The target is 7,8-dihydroneopterin aldolase from Actinomycetota.

Target sequence: MQAMPDRVRLTGMRFSATHGVYDFERAQPQTFVVDVTCELLSRPDSDELATTLDYAELARVIAADVTGEPVNLIESLAERIARTCLRHPLVGAVEVTVHKPNAVMPVELTDITVTITRSRPA

Starting nanobody binder, numbered sequentially along the chain: QVQLVESGGGSAQPGGSLRLSCAVSGSITDEAFMGWFRQAPGKQRELVARISRSNGSTNYADSVKGRFTISRDNGWNTVYLQSNSLKPEDSAVYYCNVLDLNFRKRKSASYWGQGTQVTVSS

This is the structural model for those sequences.
Amino acid sequence: MQAMPDRVRLTGMRFSATHGVYDFERAQPQTFVVDVTCELLSRPDSDELATTLDYAELARVIAADVTGEPVNLIESLAERIARTCLRHPLVGAVEVTVHKPNAVMPVELTDITVTITRSRPA
Amino acid sequence: QVQLVESGGGSAQPGGSLRLSCAVSGSITDEAFMGWFRQAPGKQRELVARISRSNGSTNYADSVKGRFTISRDNGWNTVYLQSNSLKPEDSAVYYCNVLDLNFRKRKSASYWGQGTQVTVSS
């Protein structure tokens, strides 16, 4: 039986940002929601913060990614976030979902999401 | 050329109501979005409500849901914002907006009215 890695998940992080291909999107902030699941390379072996992934710091660096330089595609935003998460030495893989629920669309829909999974490069 | 003229602003007491109107002239596409933004001193302009010309779907800021209603006449010559249960934090200059989109070419044109002041006494 193969052991599954431990995971840390931050769900429903909400941000105001200007990602998108339209000029108006750069001028008018809209909501983006981010979910991140990080697969850990090792388990904490004590009850100390230094032995596990710091959730508050992870959220802070994700916020910086989302509120930083605008991108055209939410796929690109997801890639940026994945790369940032993988910089942490305890993170072996990450799943990132980016939501753009208030995007203007030619049809009515509830949400637009992109989900990517990335592992450390070879 | 698209022109937008707002009316209906003014003063209200907390709990009161105002009905804003925006007269729209000029040619806009069936894919256009029409709406209201507001801006208080020292704050960013924010979306209040938007309605899709193509399918009638609406989008509201969380801060106004249940209190404000966007609507239009049958010909899309006038867009309305019925603003009920007004609060002092609703005080702002309200701007009518038309976002005329071309989804296929990924182009947009944004048109703004001159703004109308809404003041809710504290």

Nothing here comes from a measurement; every structure and every effect on binding is a computed prediction.

## Trial 1: Arg50

The first mutation is arginine 50 to isoleucine, in the binder's CDR2, where the arginine lies against the target's Val104. After this change, the binder is predicted to bind more loosely, and the starting sequence remains the working design. The variant cannot be placed on the target with confidence. Isoleucine might seem a natural partner for valine, but it probably lacks the reach or the polar tip needed here.

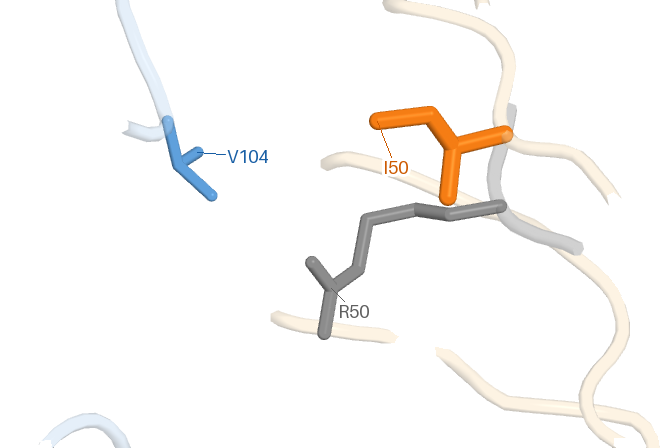
Arginine 50 to isoleucine near target Val104, with the old side chain gray, the new one orange and the target blue. Dashes in these pictures mark polar contacts in a single prediction; the text follows the consensus of the predictions, so the two can differ.

## Trial 2: Ser108

In the binder's CDR3, Ser108 rests on Phe24, a helix residue of the target. The binder bearing serine 108 to lysine is predicted to stick worse than the working design, so the serine stays. No reliable binding arrangement emerges, perhaps because a long, charged side chain is hard to fit beside the ring.

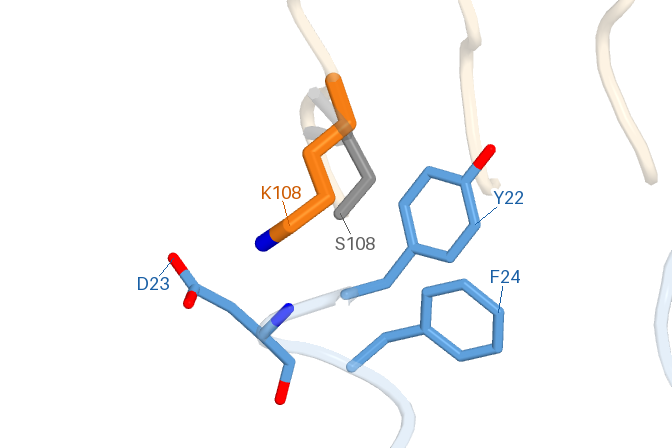
Serine 108 to lysine, laid onto the earlier design's pose, with target Tyr22, Asp23 and Phe24.

## Trial 3: Ser108

The same serine, next to the target's Phe24, is changed again. If the binder is given serine 108 to arginine, it is expected to bind worse, and the mutation is dropped. Its position on the target is also uncertain. Arginine can stack on aromatic rings, but length or positive charge seems unwelcome here.

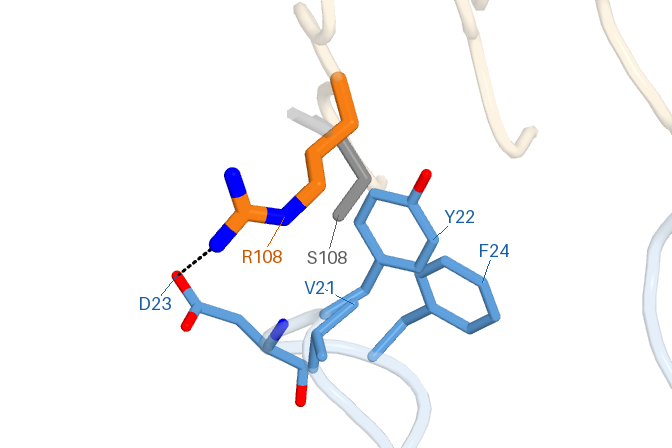
Serine 108 to arginine, with target Val21, Tyr22, Asp23 and Phe24.

## Trial 4: Ser54

Next comes serine 54 to aspartate, at a CDR2 residue that only grazes the target's Pro106. I'd call this about neutral for predicted binding, and the working design is unchanged. The aspartate makes no lasting contact, which suggests a position at the rim where the charge has little to act on.

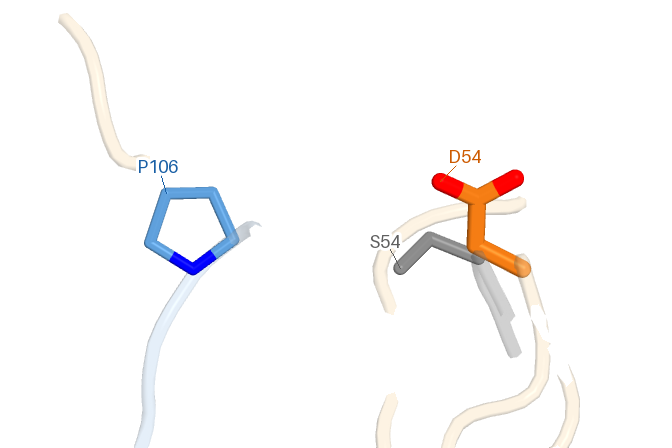
Serine 54 to aspartate, with target Pro106.

## Trial 5: Leu101

The binder's Leu101, in CDR3, touches the target's Tyr22, Phe24 and Val104. After leucine 101 to phenylalanine, the binder is predicted to bind tighter, and this becomes the working design.

The new ring gives up Val104 but keeps Tyr22 and Phe24, plausibly suiting these aromatic neighbors better than leucine does. The binder also gains contacts elsewhere: Gln44 hydrogen-bonds to the target's Ser16, Leu47 meets the target's Asn102, and Arg50 hydrogen-bonds to that asparagine's backbone. Some of the benefit may therefore come from how the whole binder sits.

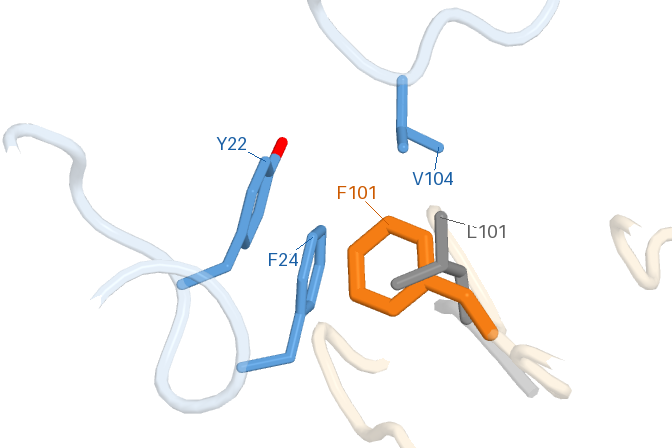
Leucine 101 to phenylalanine, with target Tyr22, Phe24 and Val104.

## Trial 6: Ser108

In the working design, Ser108 now hydrogen-bonds to the target's Asp23. The binder bearing serine 108 to glycine is predicted to stick better, and the mutation is kept. Glycine has no steady contact with the target, so the contacts do not explain the gain. Given the lysine and arginine results, the loop may prefer minimal bulk here, or benefit from glycine's backbone freedom.

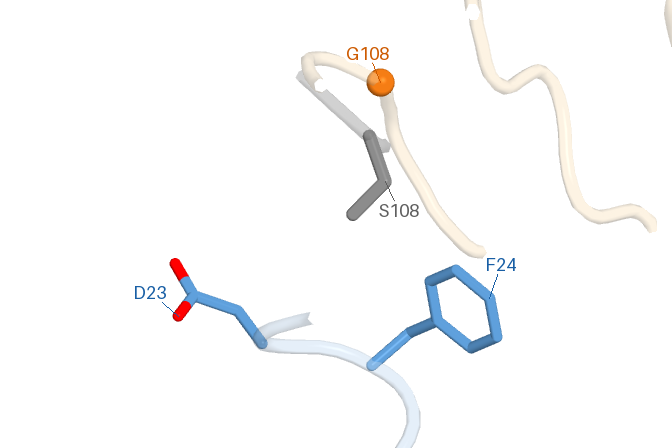
Serine 108 to glycine, with target Asp23 and Phe24.

## Trial 7: Asn59

The binder's Asn59, in CDR2, hydrogen-bonds to the backbone of the target's Pro101, and both packs against and hydrogen-bonds to the target's Asn102. If the binder is given asparagine 59 to histidine, it is expected to bind better, so histidine joins the working design.

Histidine preserves all these contacts, perhaps offering the loop a broader surface while still supplying polar nitrogens. Elsewhere, the binder's Tyr60 loses a backbone hydrogen bond to Asn102, while its Arg45 gains packing and a backbone hydrogen bond with the target's Gln28.

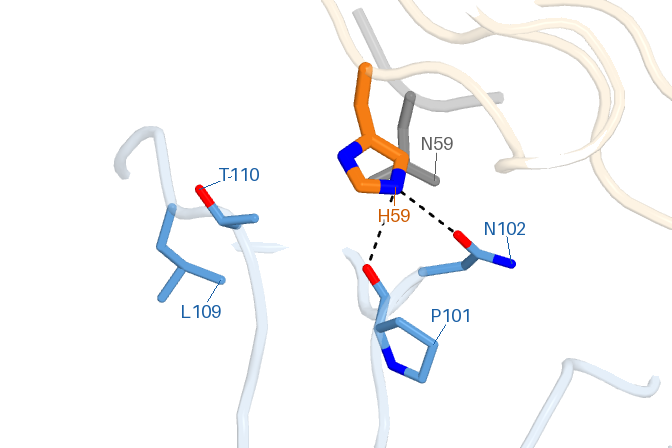
Asparagine 59 to histidine, with target Pro101, Asn102, Leu109 and Thr110.

## Trial 8: Arg106

This trial changes arginine 106 to tyrosine in CDR3, where the arginine leans on the target's Tyr22. I'd call it a loss for predicted binding, and the arginine stays. The new tyrosine still touches Tyr22, so the contacts leave the result unexplained. A flexible, positive side chain may suit that ring's face better than a second ring does.

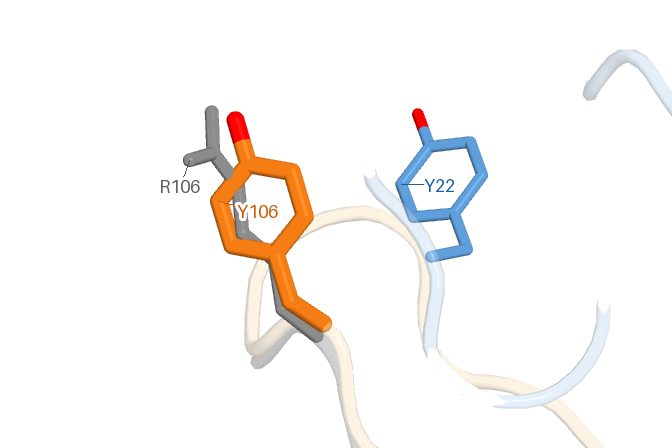
Arginine 106 to tyrosine, with target Tyr22.

## Trial 9: Phe33

In the binder's CDR1, Phe33 presses against Val104, in a loop of the target. After phenylalanine 33 to tryptophan, the binder is predicted to bind far more loosely, and the change is discarded. There is no trustworthy model of the complex. The larger ring may overfill the space available beside the valine.

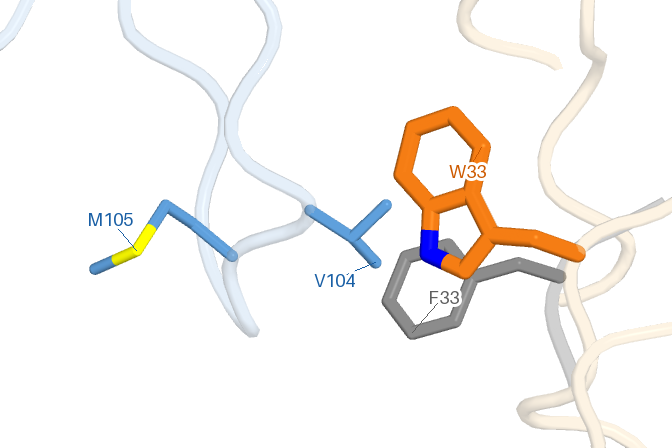
Phenylalanine 33 to tryptophan, with target Val104 and Met105.

## Trial 10: Phe103

The binder's Phe103, in CDR3, spans the target's Tyr22, Val104, Met105 and Pro106. The binder bearing phenylalanine 103 to leucine is predicted to stick far worse than the working design, which keeps its ring. The variant finds no convincing placement. Leucine is also hydrophobic, but probably cannot cover this patch as a broad, flat ring can.

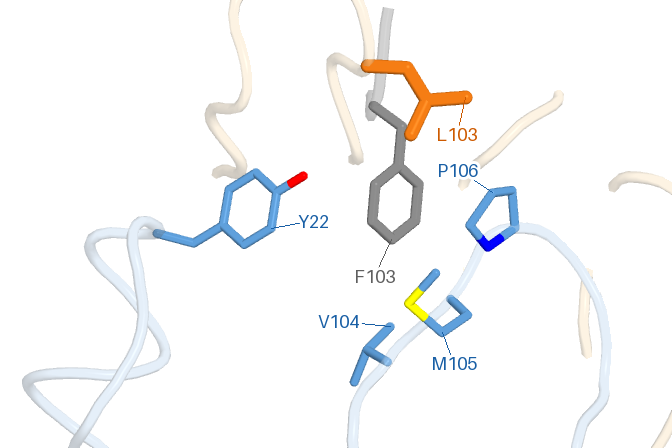
Phenylalanine 103 to leucine, with target Tyr22, Val104, Met105 and Pro106.

## Trial 11: Leu99

Leu99, in CDR3, bridges the target's Phe24 and Val104. If the binder is given leucine 99 to valine, it is expected to bind far worse, so leucine is retained.

The shorter valine reaches Phe24 but not Val104, probably leaving a gap in the hydrophobic center. The binder's Gln44 loses contact with the target's Pro29 and trades its hydrogen bond to the target's Ser16 for packing. At the target's Gln28, a hydrogen bond from the binder's Asn97 replaces the one from its Arg45 backbone.

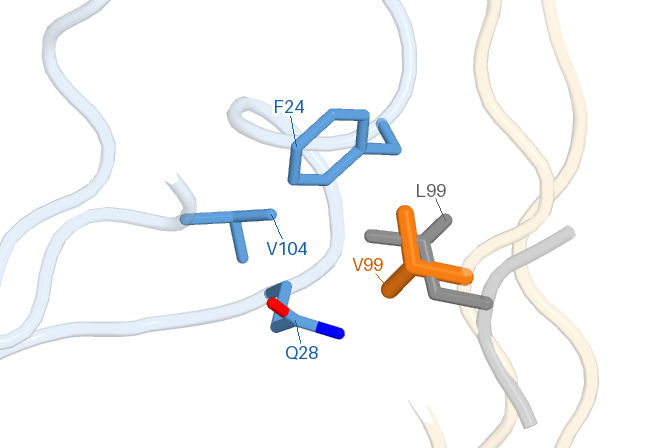
Leucine 99 to valine, with target Phe24, Gln28 and Val104.

## Trial 12: Phe33

Phenylalanine 33 to glycine removes the CDR1 side chain that covers the target's Val104. I'd call this a heavy loss for predicted binding, and it is not kept. How the variant would sit is unclear. Since tryptophan also fares badly, the site appears to need a side chain close to phenylalanine's size.

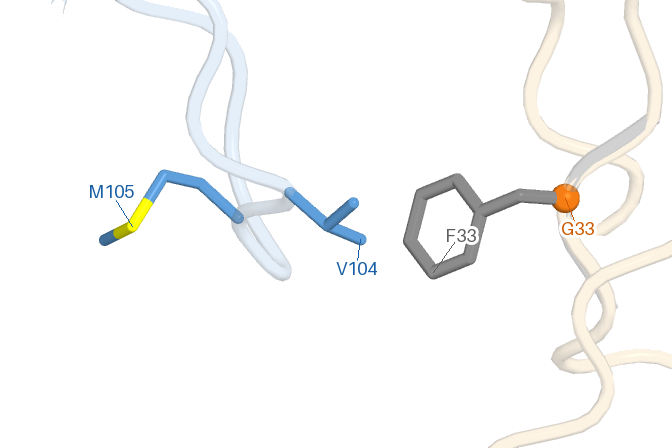
Phenylalanine 33 to glycine, laid onto the earlier design's pose, with target Val104 and Met105.

## Trial 13: Ser57

The binder's Ser57, in CDR2, sits against the target's Glu108. After serine 57 to lysine, the binder is predicted to bind much more loosely, and the serine stays.

Lysine keeps the packing and adds a salt bridge to Glu108. However, the binder's Arg45 loses its hold on the target's Gln28, and its His59 loses the hydrogen bond to the target's Pro101. Accommodating the long side chain may shift the binder, costing more than the charge pair returns.

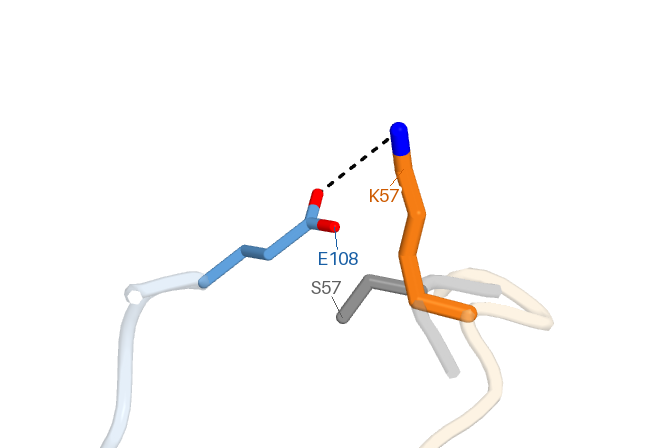
Serine 57 to lysine, with target Glu108.

## Trial 14: Ser57

The serine beside the target's Glu108 is varied once more. The binder bearing serine 57 to arginine is predicted to stick far worse, and the working design stands.

Arginine touches Glu108 without forming a salt bridge. The binder's Arg45 again leaves the target's Gln28, which bonds to the binder's Asn97 instead, and the binder's Gln44 loses the target's Pro29 while gaining packing on Ser16. Both long, positive replacements thus seem to disturb distant contacts.

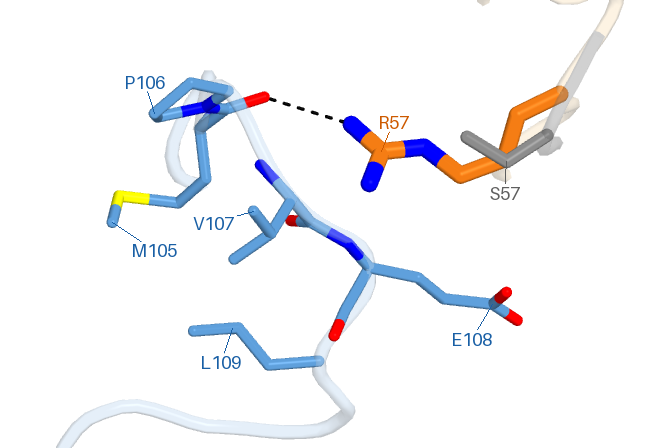
Serine 57 to arginine, with target Met105, Pro106, Val107, Glu108 and Leu109.

## Trial 15: Phe103

This trial returns to the CDR3 ring lying across the target's Tyr22, Val104, Met105 and Pro106. If the binder is given phenylalanine 103 to arginine, it is expected to bind far worse, so the mutation is set aside. As with leucine, no dependable complex is predicted. Both remove the aromatic ring, and arginine also brings a charge to a largely nonpolar patch.

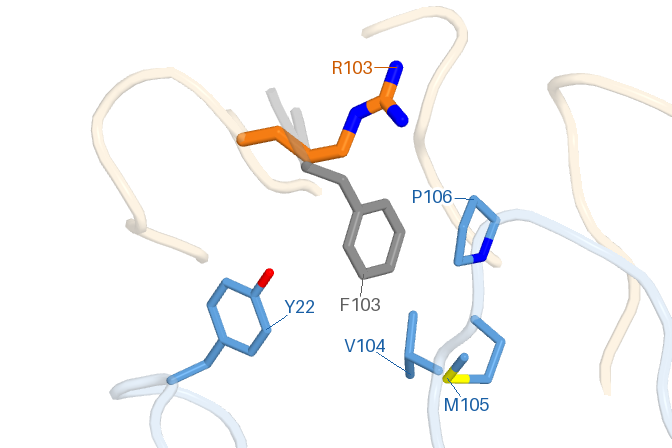
Phenylalanine 103 to arginine, with target Tyr22, Val104, Met105 and Pro106.

## Trial 16: Ser52

Serine 52 to asparagine alters a CDR2 residue with no consistent target contact. I'd call it a winner for predicted binding, and it enters the working design. The asparagine hydrogen-bonds to the backbone of the target's Pro106, and the binder's Phe33 now also touches the target's Met105. The slightly longer polar side chain probably spans a gap that serine cannot.

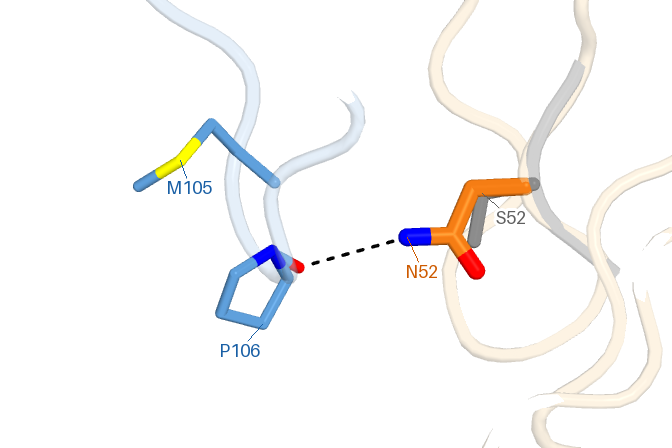
Serine 52 to asparagine, with target Met105 and Pro106.

## Trial 17: Arg106

With Asn52 in place, arginine 106 to tyrosine is tried again, the arginine still resting on the target's Tyr22. After this mutation, the binder is predicted to bind more loosely, and the arginine is kept. Tyrosine maintains the Tyr22 contact, but the binder's Arg45 loses its packing and hydrogen bonds with the target's Gln28. That loss is absent from the earlier attempt, so a local preference for arginine is the more consistent inference.

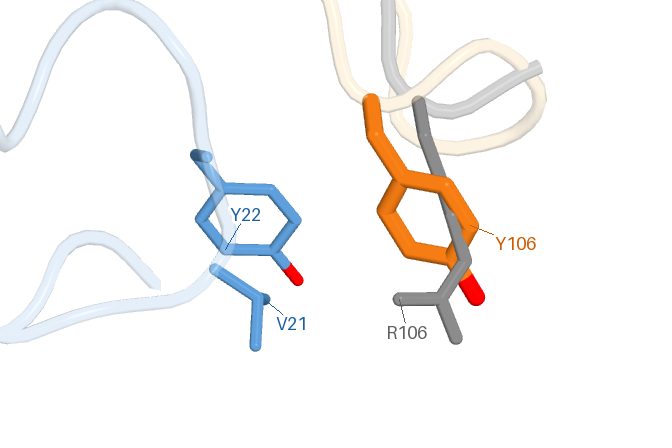
Arginine 106 to tyrosine, with target Val21 and Tyr22.

## What the predictions favor

The best design carries leucine 101 to phenylalanine, serine 108 to glycine, asparagine 59 to histidine and serine 52 to asparagine. It is predicted to bind far better than the starting nanobody, with a confidently modelled interface.

Final sequence: QVQLVESGGGSAQPGGSLRLSCAVSGSITDEAFMGWFRQAPGKQRELVARINRSNGSTHYADSVKGRFTISRDNGWNTVYLQSNSLKPEDSAVYYCNVLDFNFRKRKGASYWGQGTQVTVSS

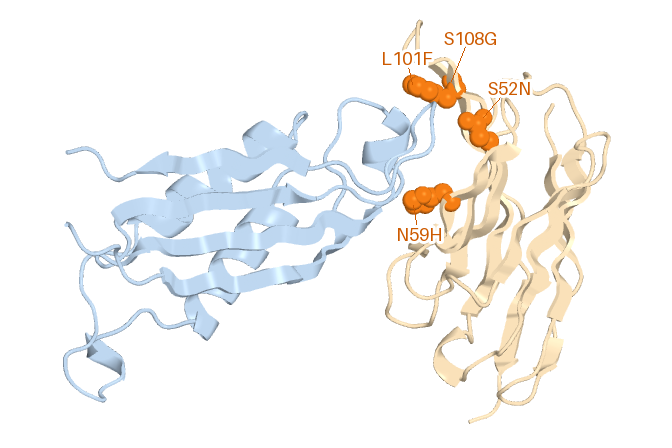
The final complex, with the target pale blue, the binder pale orange and side chains that differ from the start as orange spheres.

The predictions favor closely fitted hydrophobic side chains over the target's Tyr22, Phe24 and Val104 through Pro106. On the binder, that means phenylalanine at 33, 101 and 103, and leucine at 99. Arginine is preferred at binder position 50, against Val104, and at 106, against Tyr22.

Around this center, they favor polar groups that reach the target's backbone: the binder's Arg50 to Asn102, Asn52 to Pro106 and His59 to Pro101. The binder's framework contributes too, with Phe37, Arg45 and Trp112 at the target's Gln28, Gln44 at its Pro29, and Leu47 at its Asn102.

Small residues do best at binder positions 57 and 108, serine and glycine respectively. The changes to avoid are lysine or arginine at either, even where a salt bridge is possible, along with resizing Phe33, shortening Leu99 or removing the ring of Phe103.